A phenylalanine on a loop of the target, a DUF192 domain-containing protein from Sphingomonas, offers its ring to a largely helical minibinder of 63 residues. Every structure and outcome here is computed, a model's estimate of binding rather than a measurement.

Target: MLTLTIKSANGPHVFVVERAKTAAEQERGLMYRTDLKPDGGMLFWPYPADGGAPVNANFWMKNTPSPLDILYIRADRTIARIADNTVPFSEAPIPSGEPVGAVLELMGGRSAELGIAEGDRVTWDESAK

Starting binder: LPEWAREFAREEDPDSPHFGMSEDEARQWMIEQLRAFEERRRAAGDEERARAAREQADELERQ

Here is the predicted structure of the unmutated complex.
Amino acid sequence: MLTLTIKSANGPHVFVVERAKTAAEQERGLMYRTDLKPDGGMLFWPYPADGGAPVNANFWMKNTPSPLDILYIRADRTIARIADNTVPFSEAPIPSGEPVGAVLELMGGRSAELGIAEGDRVTWDESAK
Amino acid sequence: LPEWAREFAREEDPDSPHFGMSEDEARQWMIEQLRAFEERRRAAGDEERARAAREQADELERQ
């Protein structure tokens, strides 16, 4: 778990998220999960898992019963795109539209509820174990 | 079951939402998740996602 903050126009929003670091963890993601909390989620970092340069990402909802907001995050830690309320179980690819260095998945609808927008800055505490 | 649903139903992790269910029970559970999502999106005026969820649930029901 790690603490993550999104700095929006209406103030900071704090989350406590799981981390998908390895390729295997990133492949599974939130598949089969139904226990997501409103201030929970999963940070896919580094992305890609091998720690290489940012790339265009295509995420999906395969095996994923819980609707998500998928936030694609640039290398400079700003939000490039928010794909909100993703359809459960859908294997249709959801592109980032540009190279990204991290991906954050939140409970579907949380971004709109909290006023989180593209361009917002994201920071996280890497010292948490 | 369509292939996307078959893989989900085969997961045997005890913490999975369908643990202990038959394939038919897992199918029904998946339909319920899609119908609930459809209803929520329609109530929010999001007809595009509501339609996508309806079509996916309808595919499961055709089996």
């Amino acid at each position: 778990m790690l603490t993550l903050t999104i700095k929006s126009a209406n103030g900071p929003h704090v989350f406590v998220v799981e981390r998908a670091k390895t390729a295997a963890e990133q492949e599974r993601g939130l598949m089969y999960r139904t226990d997501l909390k409103p201030d929970g989620g999963m940070l896919f970092w580094p992305y890609p898992a091998d720690g290489g340069a940012p790339v265009n990402a295509n995420f999906w909802m395969k095996n994923t019963p819980s609707p998500l907001d998928i936030l694609y995050i640039r290398a400079d830690r700003t939000i490039a795109r928010i794909a909100d309320n993703t359809v459960p179980f859908s294997e249709a690819p959801i592109p980032s539209g540009e190279p990204v260095g991290a991906v954050l998945e939140l409970m579907g609808g949380r971004s709109a509820e909290l006023g989180i927008a593209e361009g917002d800055r994201v920071t996280w505490d890497e010292s948490a174990k | 079951l369509p292939e996307w649903a078959r893989e989900f139903a085969r997961e045997e992790d005890p913490d999975s939402p369908h643990f202990g269910m038959s394939e038919d029970e897992a199918r029904q559970w998946m339909i319920e998740q899609l119908r609930a999502f459809e209803e929520r999106r329609r109530a929010a005026g999001d007809e595009e996602r509501a339609r996508a969820a309806r079509e996916q649930a309808d595919e499961l029901e055709r089996q």

That phenylalanine is the target's F89, and the binder surrounds it with W4 and F8 from helix 1 and M30 and L34 from helix 2. The rest of the site is mostly loop, with the charged R28, K62 and D84 among its residues. Each round makes swaps in the binder and compares the result with the incumbent, the best design so far.

The first round tries F8→L and R41→K. F8 lies against the target's Y32, N63, P65 and F89, while R41, on helix 2, rests on the target's N85. Predicted affinity falls sharply. The model cannot place the variant reliably, so the cause is uncertain, though leucine may cover too little of the ring's footprint.

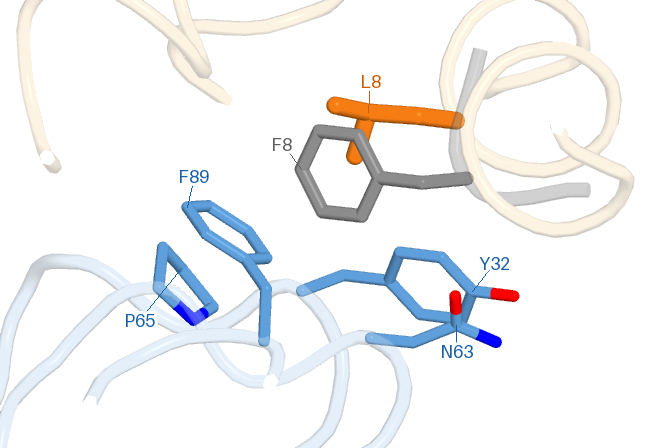
F8→L beside the target's Y32, N63, P65 and F89, with the old side chain gray, the new one orange and target residues blue. The close-ups each come from a single predicted structure, whose polar contacts are dashed; the text goes by what most predictions agree on, which may be fewer bonds.

Next come D13→N, in a loop that grazes the target's R28, and A53→Q, on helix 3, which grazes its V87. The predicted effect is strongly negative, and no dependable pose emerges. Such faint original contacts do little to explain the loss.

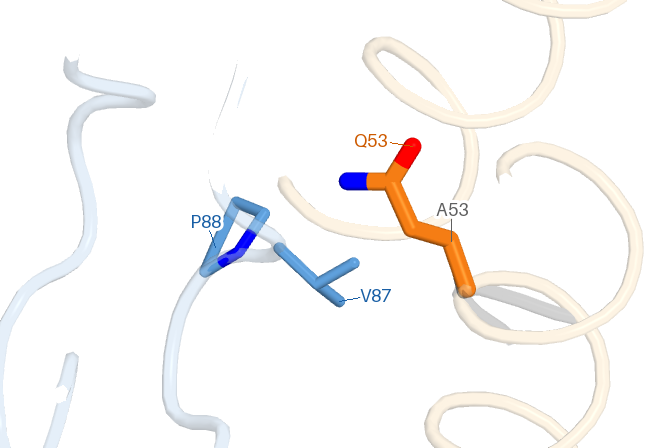
A53→Q near the target's V87 and P88, with the variant overlaid on the earlier pose.

W4→Y changes a ring that sits against the target's F89 and E91, and E39→A changes a helix 2 residue with no lasting target contact. This design is superior by the score and becomes the incumbent. Y4 only brushes the target's N63 and E91, but the binder's H18 now meets Y32 and its Q33 meets F89. F8 gives up its P65 contact and a backbone hydrogen bond to N63. A smaller ring may let the binder settle differently, although neither swap is tested alone.

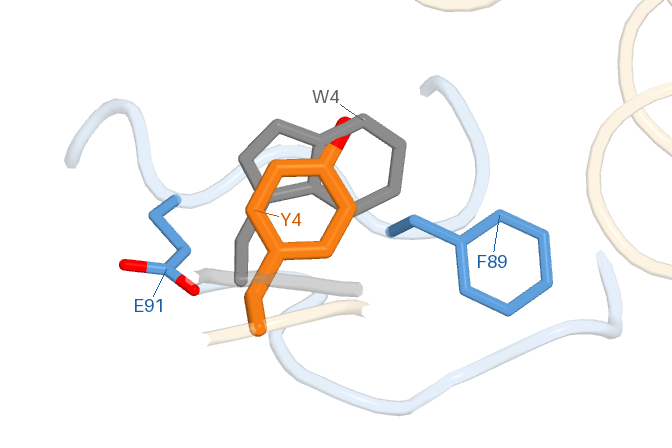
W4→Y with the target's F89 and E91.

E7→R and E11→D alter two salt bridges: E7 pairs with the target's K62, and E11 with its R28 while also touching Y32. Predicted affinity is essentially unchanged, and the incumbent stays. D11 loses contact, and R7 lies on Y32, near the like charge of R28. The binder's E3 takes over K62, and Y4 picks up Y32 and N63 as F8 lets go, so substitute contacts may offset the losses.

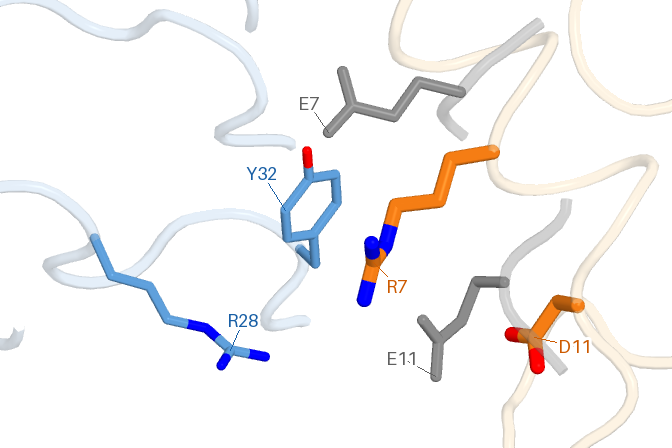
E7→R and E11→D with the target's R28 and Y32, the old binder overlaid on the new pose.

The following round pairs R41→I, beside the target's N85, with A53→V, at the fringe of its V87. The predicted effect is negative. V53 does press against V87, but I41 hardly reaches N85, and the binder loses R49's packing on D84 and Q56's hydrogen bond to the F89 backbone. The added nonpolar contact apparently cannot repay these losses.

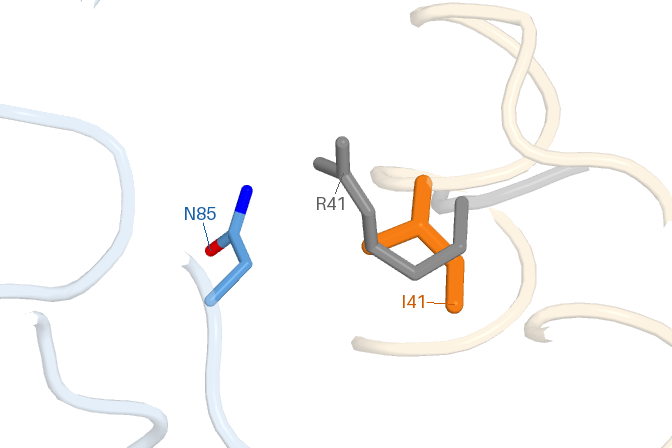
R41→I next to the target's N85.

F37→I and R49→H replace two well-connected residues. F37, on helix 2, spans the target's P67 and N85 through P88. R49, on helix 3, forms a salt bridge with the target's D84 and hydrogen bonds to the backbone of D84 and N85. Predicted affinity drops steeply, leaving no trustworthy pose. Isoleucine lacks the broad ring, and histidine is shorter than arginine and mostly neutral, so either could be responsible.

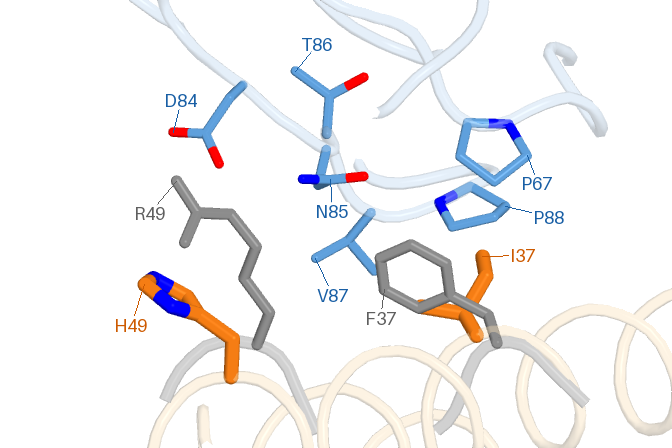
R49→H and F37→I, overlaid on the earlier pose, with the target's P67 and D84 through P88.

E11→I removes the acid paired with the target's R28, while A52→W enlarges a helix 3 residue that just reaches its V87. The variant is far inferior by the score, and its placement is unresolved. Crowding by tryptophan is plausible, as is an uncompensated loss of the salt bridge.

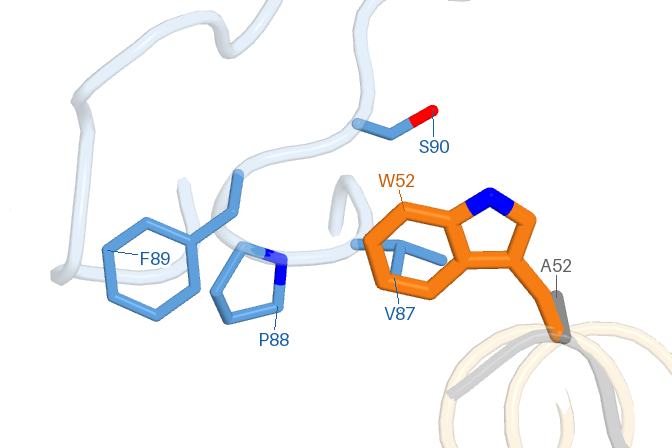
A52→W, overlaid on the earlier pose, near the target's V87, P88, F89 and S90.

H18→G takes away a loop side chain that touches the target's Y32, and Q56→L replaces the helix 3 residue hydrogen-bonded to its F89 backbone. Predicted affinity rises, and both swaps join the incumbent. G18 makes no lasting contact, L56 lies against F89 and S90, and Y4 now rests on the target's E91. Leucine probably suits the aromatic surface, though glycine's freedom in the loop could also contribute.

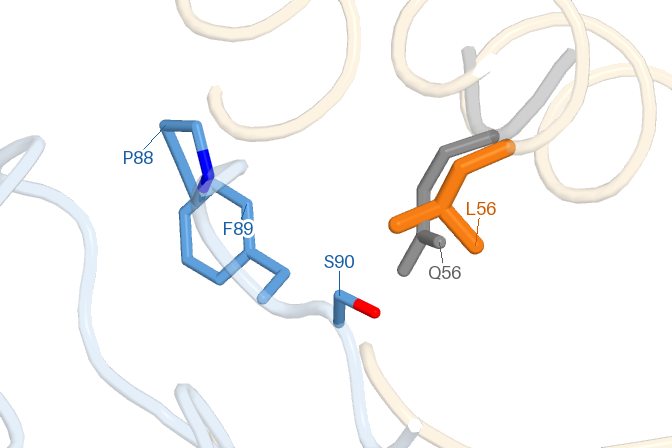
Q56→L with the target's P88, F89 and S90.

The next swaps are Y4→L, at the target's E91, and F37→Q, over its P67 and N85 through P88. The predicted effect is heavily negative. L4 still touches E91, but Q37 keeps only P67 and P88. New hydrogen bonds from the binder's R41 to the N85 and T86 backbone do not rescue the design. The likely cost is trading a wide nonpolar face for a narrow polar chain.

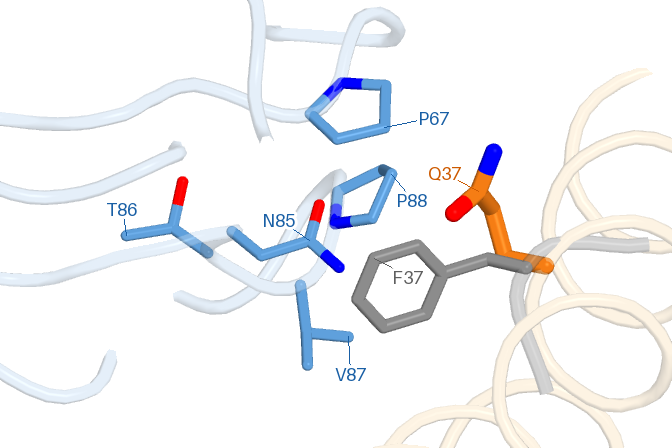
F37→Q with the target's P67, N85, T86, V87 and P88.

E11→L again changes the partner of the target's R28, and L34→A trims a residue seated on its P88 and F89. This pair is inferior by the score. L11 retains Y32 without the salt bridge, A34 no longer reaches the target, and the binder's F8 slips off N63 and F89. Thinner cover around F89 and the missing charge pair may both count.

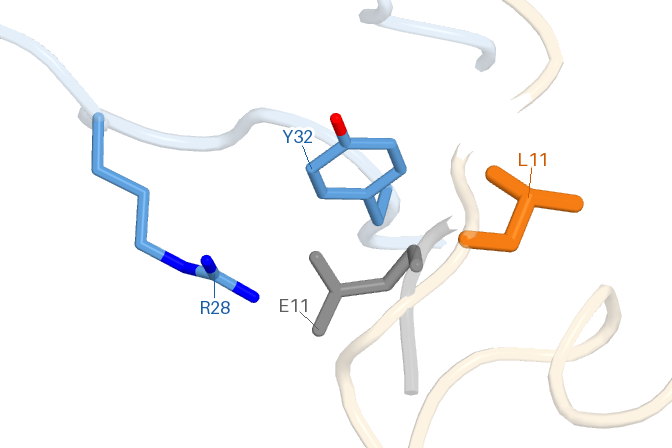
E11→L beside the target's R28 and Y32.

P17→V alters a loop residue lying on the target's Y32 and T34, and R41→Y puts a ring beside its N85. Predicted affinity falls a long way. Yet V17 keeps both contacts and adds a backbone hydrogen bond to Y32, Y41 hydrogen-bonds to N85, and the binder's S16 bonds to R28. F37 loses N85, but the contacts hardly explain so large a fall. Proline may have been holding the loop in shape.

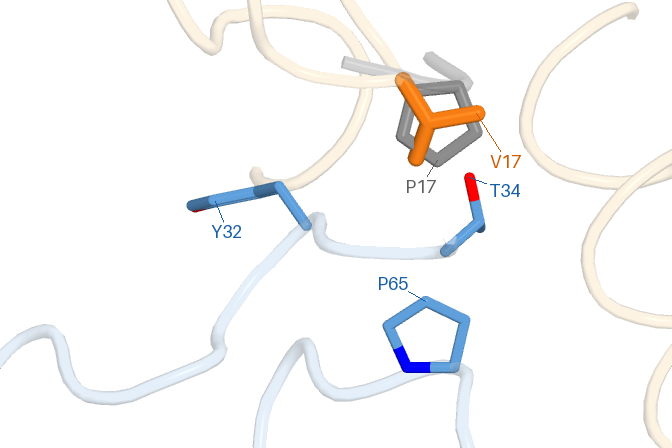
P17→V with the target's Y32, T34 and P65.

M30→V shortens a helix 2 side chain on the target's F89, and A53→E adds a charge near its V87. The result is much inferior by the score. V30 still touches F89 and E53 meets P88, but the binder's W29 and Q33 leave F89 and its L34 leaves P88. The packing around this loop seems to loosen, perhaps because valine fits a helix poorly or glutamate intrudes on a nonpolar patch.

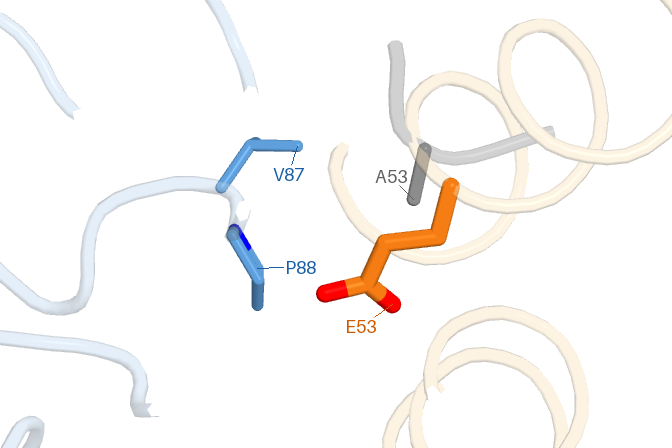
A53→E near the target's V87 and P88.

L34→F adds bulk against the target's P88 and F89, while R41→A strips the side chain from its N85. The predicted effect is severely negative, with no credible pose to inspect. The ring may not fit, but every variant that replaces R41 has also lost ground, so the blame cannot be assigned.

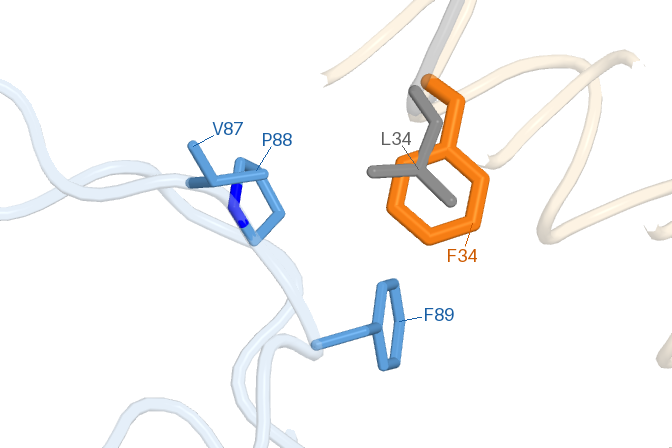
L34→F with the target's V87, P88 and F89.

F37→V shrinks the residue covering the target's P67 and N85 through P88, and A52→D places an acid at the edge of its V87. Predicted affinity plunges, and the model finds no convincing arrangement. Valine is probably too small for this patch, and aspartate is a poor neighbor for a nonpolar side chain.

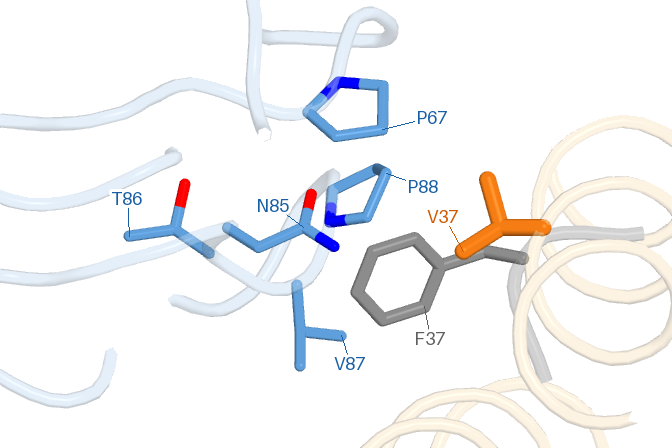
F37→V with the target's P67, N85, T86, V87 and P88.

Y4→R, at the target's E91, comes with a second try of F37→I on the patch around its P67 and P88. The design is far inferior by the score and has no reliable pose. Isoleucine at 37 now fares badly with R49 intact, which points toward the lost ring without clearing R4.

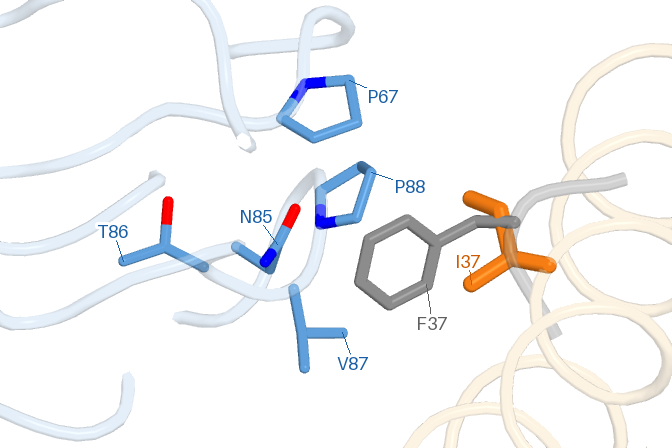
F37→I, overlaid on the earlier pose, with the target's P67 and N85 through P88.

E7→D shortens the acid that binds the target's K62 and N63, and W29→K replaces a helix 2 ring touching its T34, P65 and F89. Predicted affinity falls. Neither new residue holds a contact, the pose shifts, and the binder's Y4, F8 and P17 lose E91, F89 and T34 respectively. Aspartate may be too short, and lysine is unlikely to replace tryptophan's flat surface.

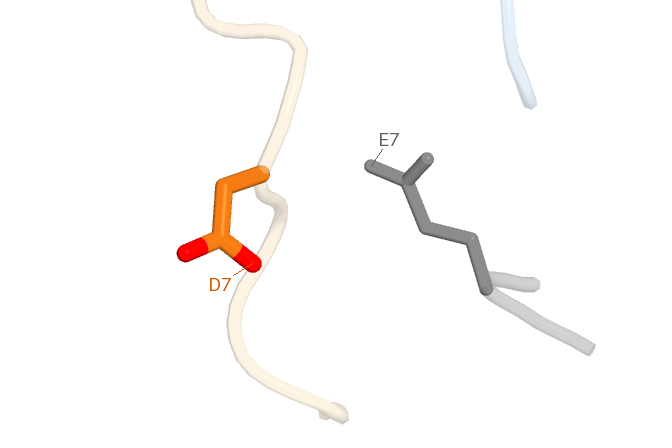
E7→D, with the old binder overlaid on the new pose and no target residue near enough to draw.

The best design overall carries W4→Y, H18→G, E39→A and Q56→L. It is far superior to the start by the score, and its interface is predicted with confidence.

Final binder: LPEYAREFAREEDPDSPGFGMSEDEARQWMIEQLRAFEARRRAAGDEERARAARELADELERQ

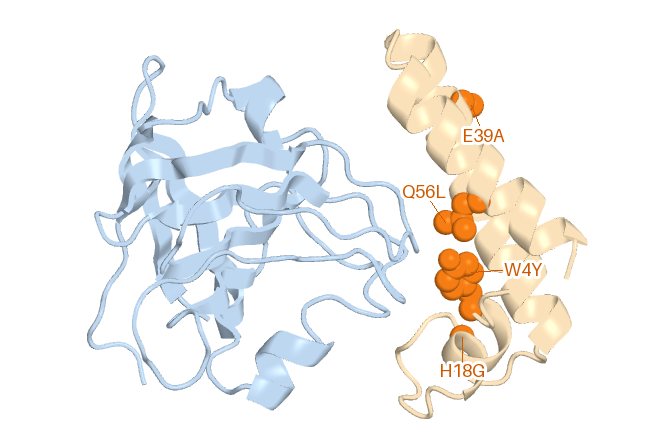
The final complex, with the target pale blue, the binder pale orange and the changed side chains as orange spheres.

The predictions favor a close, mostly nonpolar collar around the target's F89, built from the binder's F8, W29, M30, Q33, L34 and L56, with tyrosine at 4 beside E91. They favor phenylalanine at binder position 37, across the target's P67 and N85 through P88, and proline at 17, against Y32 and T34. Long charged side chains complete the interface: the binder's R49 for D84, R41 beside N85, E7 for K62 and E11 for R28, although the two glutamates can be changed together without a clear predicted cost.

The predictions disfavor smaller or polar residues at 37, replacements for R41, a resized L34, and anything larger than alanine at 52 or 53. Since all swaps come in pairs, these preferences are inferences, best supported where several variants agree.